Substitutions in a minibinder against a bacterial repair protein

Target sequence: MATIFLSDSEKKELAAAISAAEENTIGEIRVYLEKHCREEPLNRALKVFRQLKMEKTQERTGVLIYVAHDDRKLAIIGDKGIHEKVPENFWDEVKSEMTSNFAEGNFLAGLKLAISRCGDHLHKNFPSRSANPNELSNEVVIGDE

Starting binder, 64 residues: SEREKLIKRAKELKKEIKKGYKKEKSPSKKIVKELDEIAEKLGPEGEDMLYDFILAIQIFFFIQ

Modelled complex:
Amino acid sequence: MATIFLSDSEKKELAAAISAAEENTIGEIRVYLEKHCREEPLNRALKVFRQLKMEKTQERTGVLIYVAHDDRKLAIIGDKGIHEKVPENFWDEVKSEMTSNFAEGNFLAGLKLAISRCGDHLHKNFPSRSANPNELSNEVVIGDE
Amino acid sequence: SEREKLIKRAKELKKEIKKGYKKEKSPSKKIVKELDEIAEKLGPEGEDMLYDFILAIQIFFFIQ
């Protein structure tokens, strides 16, 4: 029987974490979950990034966390705006924290850490002038159906 | 020509990025910035050609 990666309660918790990380920033964070990745993870994650229109941020500050959980593949895409503002080792540190949590089966915790890390830099470097600007409704997207 | 020189440099940088992917490393900020500058000089066609390489991408697998 295929294992459910995150329960419905955990998906709601994840969406809340994304919403909190996006508070007072023009940046956008999305998590895309599916069971299988039947191509190179880079190619699939890039297609998802474009499908979700994440390049359409004002300052090129979209962040996609892509997980093919049954195939145990993970990709993180940061657009050039956020990449320019984070430390050189930032993505490696996020990767390490996620991988450590995922290896212990702590998938929600790993995802929330990544979201929080990205959110800190988005909030600091790309603040919004308006409180609570929520332009997207689908912070967690399920692609395995 | 200037355009040919820019295209050749972009191809070199794309090769470096692909080497990094084999080691599960994102491209450096310097490489991404240089590709972005090349894409701007080449215009909208250049930005389309180099889009995937301007993104900062981490590819890795988790075990267990």

The site combined a target strand, R72 to G78, with the surrounding helices and loops. Binder residues 56 to 62 ran along that strand, pairing backbone to backbone, while the binder's helices reached target residues such as R50, K80 and H83. All structures, and every gain, loss or tie described here, were computed rather than measured. Each round began from the best design so far, called the reference. Substituted residues belong to the binder, and their contact partners to the target.

Round 1 made K29E and Q58E. K29 had touched target H83, E84 and E88, while Q58 had paired with the I76 backbone, rested on W91 and hydrogen-bonded to D92. According to the prediction, the variant bound far worse than the reference. No reliable pose emerged. Both substitutions put negative charge beside acidic target residues, so repulsion was a likely cause.

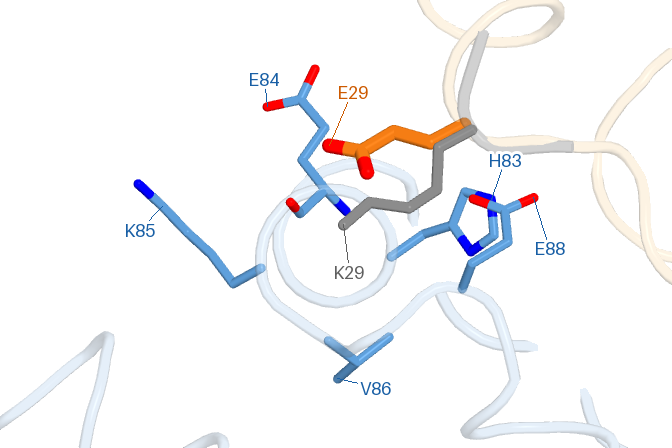
K29E overlaid on the reference pose near target H83, E84 and E88, with the old side chain gray, the new one orange and target residues blue. The close-ups each come from a single predicted structure, whose polar contacts are dashed; the description keeps to bonds found in a majority of the models.

Round 2 tried A56E and F62Q. A56 had paired with target G78 and touched H83, and F62 had lain among V67, R72, L74, F102 and F107. Afterward, the predicted affinity was lower. The placement was uncertain, but losing a ring from a hydrophobic pocket and crowding a charge against the strand could each have hurt.

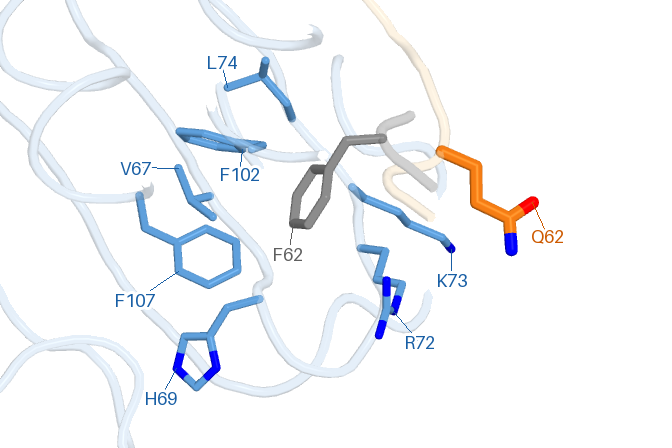
F62Q among target V67, L74, F102 and F107.

Round 3 introduced A56V and Q58M at the positions paired with target G78 and I76. In simulations, the variant bound about as favorably as the reference, which was retained. The pose shifted: V56 now met target L46, F49 and I77, M58 met L42 and L46, and binder I57 took over the G78 pairing. New hydrophobic contacts may have offset those lost.

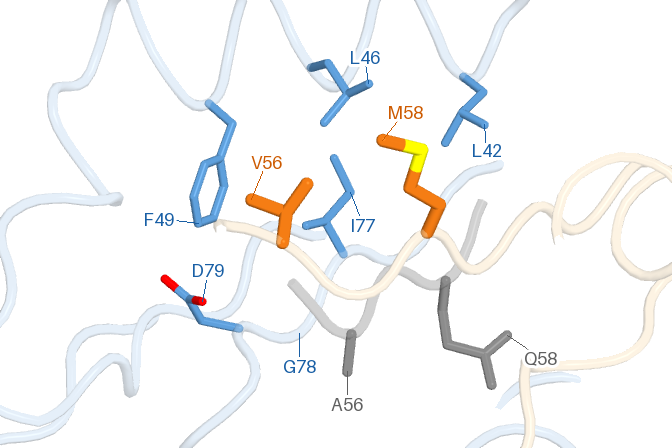
A56V and Q58M near target L42, L46, F49 and I77, with the old binder overlaid on the new pose.

Round 4 made F61Q and F62Y. F61 had leaned on target K73, and F62 had occupied the pocket by F102 and F107. Modelled binding was better than that of the reference, and both substitutions were carried forward. Q61 only grazed the target, Y62 kept the R72 backbone bond and most of the pocket contacts, and binder F60 gained A75 and M98. A polar residue may have suited the fairly exposed position 61, though neither substitution was tested alone.

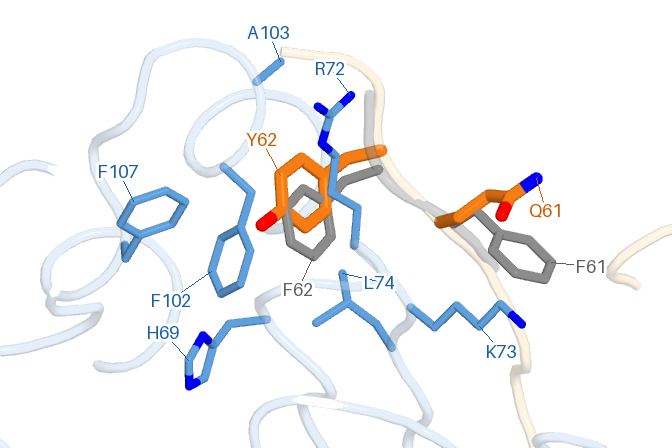
F61Q and F62Y near target R72, K73, F102 and F107.

Round 5 combined P27K and I59P. P27 had brushed target H83, and I59 had sat against P41, L42 and A75. The prediction had the variant binding far worse than the reference, with no dependable pose. Proline lacks a backbone NH and may have distorted the strand, although the loop change could also have contributed.

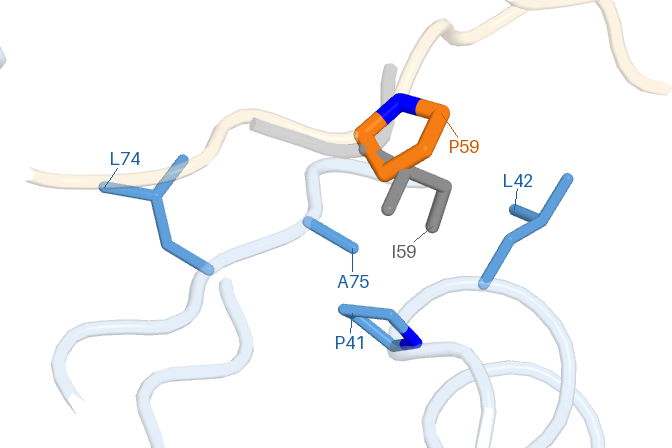
I59P beside target P41, L42 and A75.

Round 6 tried F60Y and Q64F. F60 had paired with target L74 and contacted A75, I76, K95 and M98, while Q64 had skimmed the area around F102. After the change, the computed affinity was lower. F64 gained contact with R72 and F102, but Y60 lost the L74 pairing and hydrogen-bonded to D92. Its hydroxyl may have drawn the ring out of a hydrophobic seat.

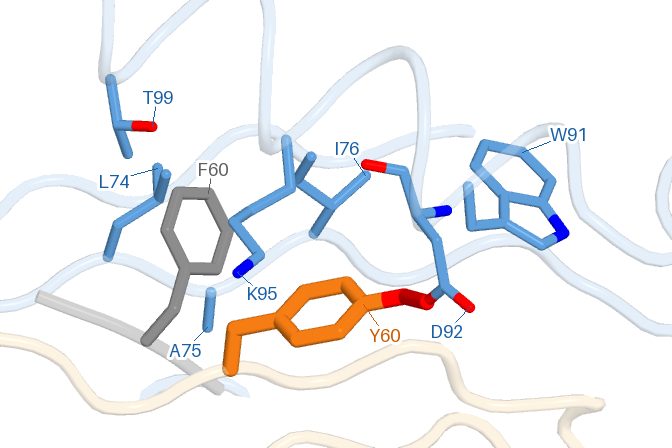
F60Y near target L74, I76, D92 and K95.

Round 7 made D36Y and Q64M. D36 had formed a salt bridge with target K80, despite lying near E84, and Q64 had made only glancing contacts. The simulated variant bound far less favorably than the reference. Its pose was unresolved, leaving removal of the salt bridge as a plausible but unconfirmed cause.

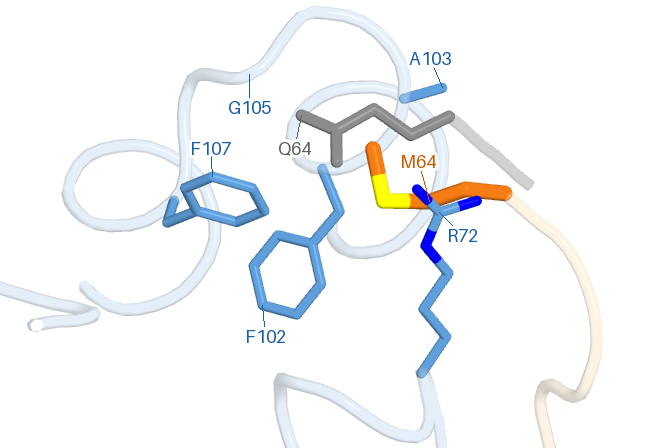
Q64M near target R72, F102, A103 and F107.

Round 8 introduced Q58P and F60T. Q58 had touched target I76, W91 and D92, and F60 had spanned the surface from L74 to M98. Predicted binding was worse than that of the reference. Both positions kept backbone pairing, but P58 lost the D92 bond and T60 no longer reached A75, I76 or M98. Threonine was probably too small to replace the ring.

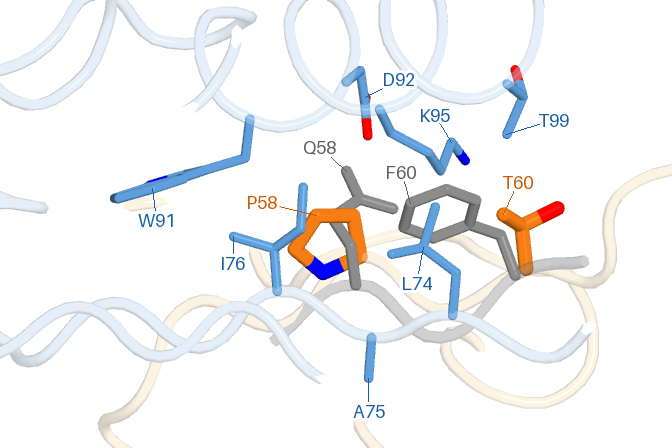
Q58P and F60T near target L74, I76, W91 and K95.

Round 9 tried I54F and A56V. I54 had rested on target K80, and A56 had paired with G78 beside H83 and W91. According to the prediction, the variant bound worse than the reference. Both new residues kept the same partners, so the contacts did not explain the decline.

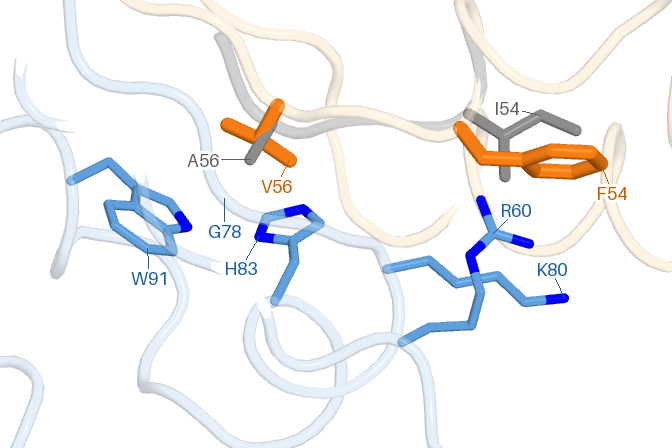
I54F and A56V near target G78, K80, H83 and W91.

Round 10 made V32F and L55A. V32 had touched target H83, and L55 had covered I77 and D79. With these substitutions, the expected affinity was much lower, and no trustworthy pose was found. Phenylalanine may have crowded H83, or alanine may have left a gap over I77.

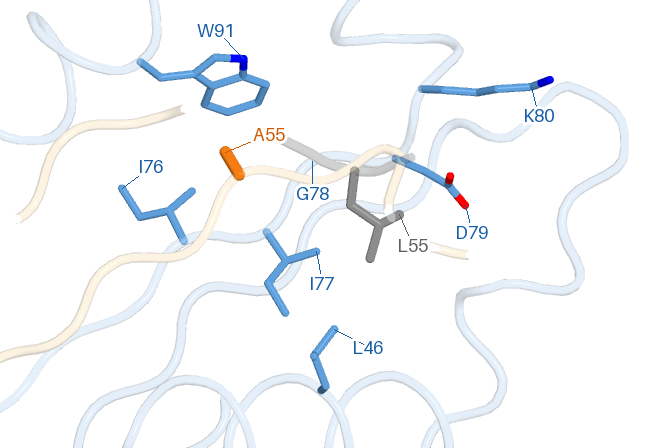
L55A overlaid on the reference pose near target I77 and D79.

Round 11 combined Y51F and I57R. Y51 had contacted target F49, E55 and R60 and hydrogen-bonded to D79, while I57 had nestled among L42, L46 and I77. In simulations, the variant bound far less favorably than the reference. F51 lost the D79 bond, and R57 retained only L42. Removing the hydroxyl and charging a hydrophobic patch both seemed costly.

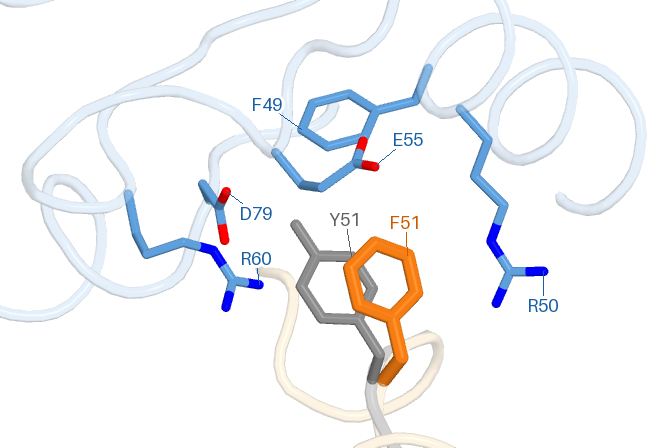
Y51F near target F49, R50, E55, R60 and D79.

Round 12 tried D36W and Q58F. D36 had held the salt bridge to target K80, and Q58 had bonded to I76 and D92. Computed binding was worse than that of the reference. W36 lay against R60 and K80, and F58 touched only K95. The added bulk apparently did not make up for the lost polar bonds.

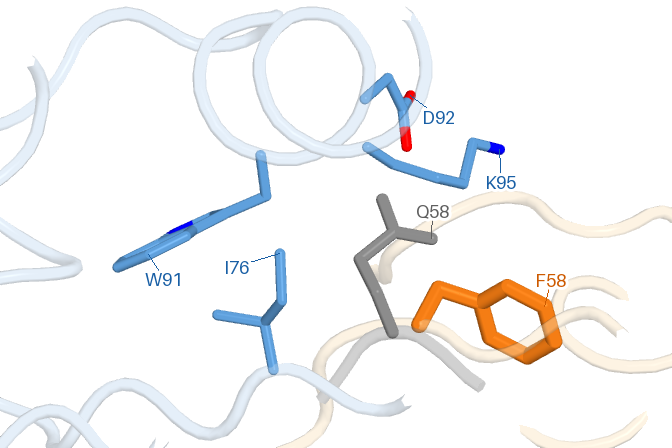
Q58F near target I76, W91, D92 and K95.

Round 13 made I57L and the reversion Y62F. I57 had touched target L42, L46 and I77, and Y62 had sat by L74, F102 and F107. The variant was predicted to bind worse than the reference. F62 kept the same partners, but L57 lost L46, and binder F60 lost A75 and M98. Either leucine's different branching or the missing hydroxyl might have loosened the strand's fit.

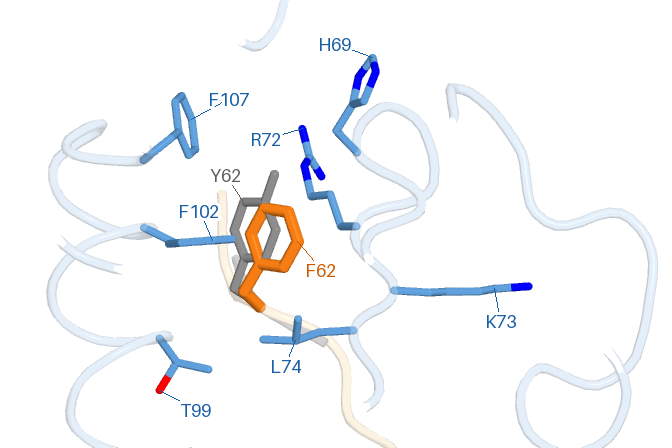
Y62F among target R72, L74, F102 and F107.

Round 14 introduced E45G and I54M. E45, in a loop, had no lasting target contact, and I54 had rested on target K80. After these substitutions, the predicted affinity was much higher, and the variant became the reference. G45 stayed clear of the target and M54 stayed on K80, while binder E47 gained a salt bridge and Y51 a backbone hydrogen bond, both to target R60. A more flexible loop or side chain may have let this helix settle closer, but the effects could not be separated.

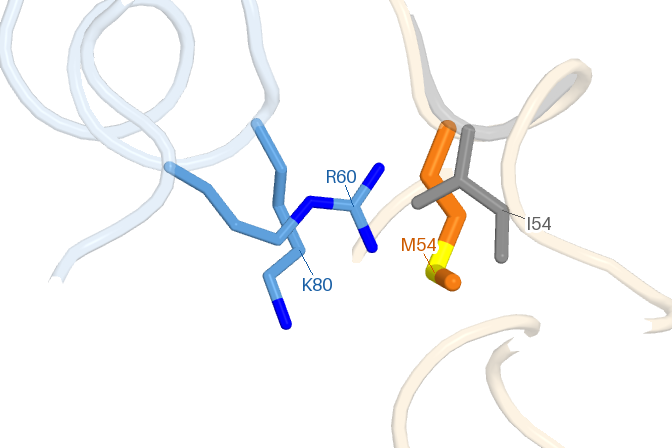
I54M near target R60 and K80.

Round 15 tried I59Y and F60Q. I59 had touched target P41, L42 and A75, and F60 had covered L74 to I76, K95 and M98. The modelled variant bound less favorably than the reference. Y59 kept its partners, whereas Q60 held the L74 backbone bond but otherwise touched only K95 and T99. Lost hydrophobic packing at position 60 was the likelier cause.

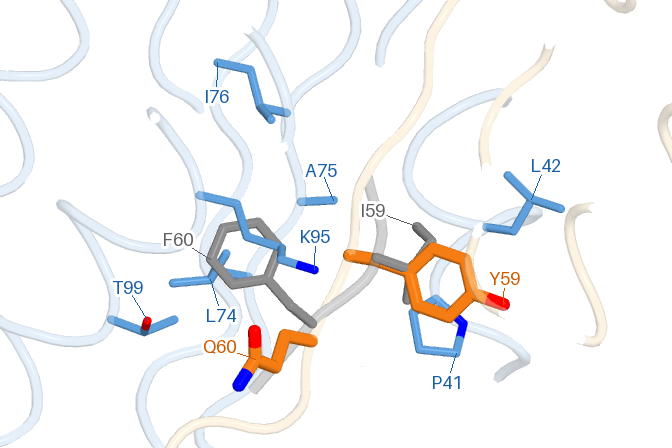
I59Y and F60Q near target P41, L42, L74 and K95.

Round 16 made K29N and I59D. K29 had hydrogen-bonded to the backbone of target E84 and V86, and I59 had lain against P41, L42 and A75. Predicted binding was far worse than that of the reference. N29 scarcely reached the target, and D59 lost L42. Asparagine was probably too short, and aspartate poorly suited to a nonpolar surface.

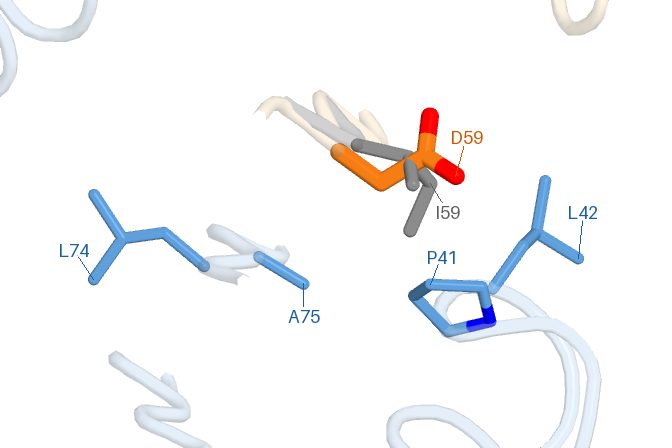
I59D beside target P41, L42 and A75.

Round 17 combined Q58P and F60Q. Q58 had touched target I76 and W91, and F60 had filled the space between L74 and M98. According to the prediction, the variant bound far worse than the reference. Backbone pairing persisted, but Q60 lost A75, I76 and M98, and binder Y51 lost its backbone bond to target R60. The missing ring probably hurt again, and proline may have added strain.

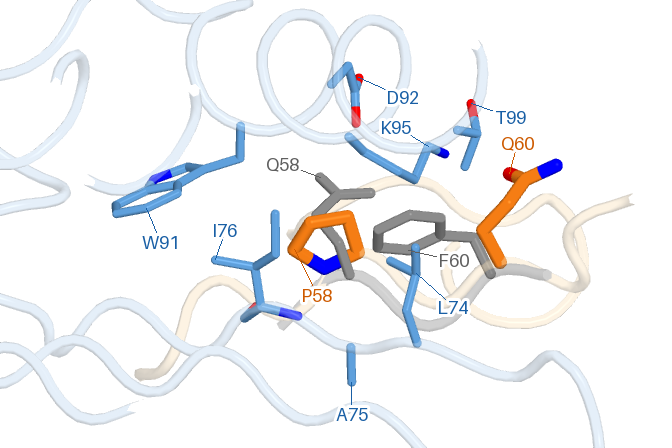
Q58P and F60Q near target L74, I76, W91 and K95.

The best design overall came from round 14 and carried E45G, I54M, F61Q and F62Y. It was predicted to bind far better than the start, with a confidently modelled interface.

Final binder: SEREKLIKRAKELKKEIKKGYKKEKSPSKKIVKELDEIAEKLGPGGEDMLYDFMLAIQIFQYIQ

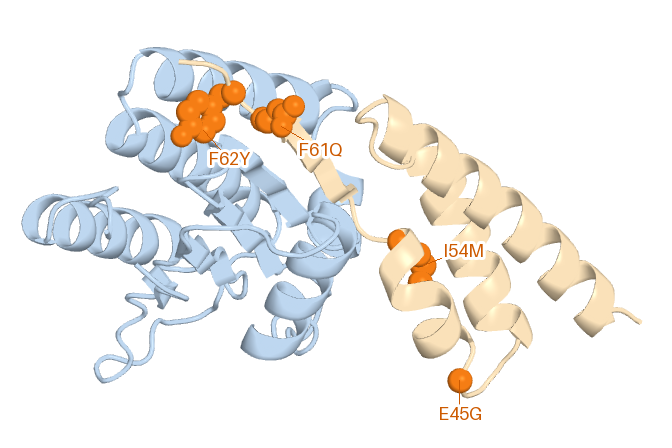
The final complex, with the target pale blue, the binder pale orange and the side chains that differ from the start as orange spheres.

The predictions favored a binder strand paired with target G78, I76, L74 and R72 through positions 56, 58, 60 and 62. Along it, they favored isoleucines at 57 and 59 facing the hydrophobic surface around target L42, phenylalanine at 60 reaching M98, and an aromatic ring at 62 beside F102 and F107, with a small residue at 56 and glutamine at 58 and 61. Around the strand, the preferred design kept L55 on target I77 and M54 on K80, had glycine in the loop at 45, and matched polar partners: K29 to the acidic region around target E84, D36 to K80, E47 to R60 and Y51 to D79.

Since substitutions always came in pairs, these single-position preferences remained inferences. On that basis, the predictions argued against charges on the hydrophobic patch, acids facing target E84, E88 or D92, proline within the strand, smaller or more polar residues at 60, and trading the K80 salt bridge for aromatic bulk.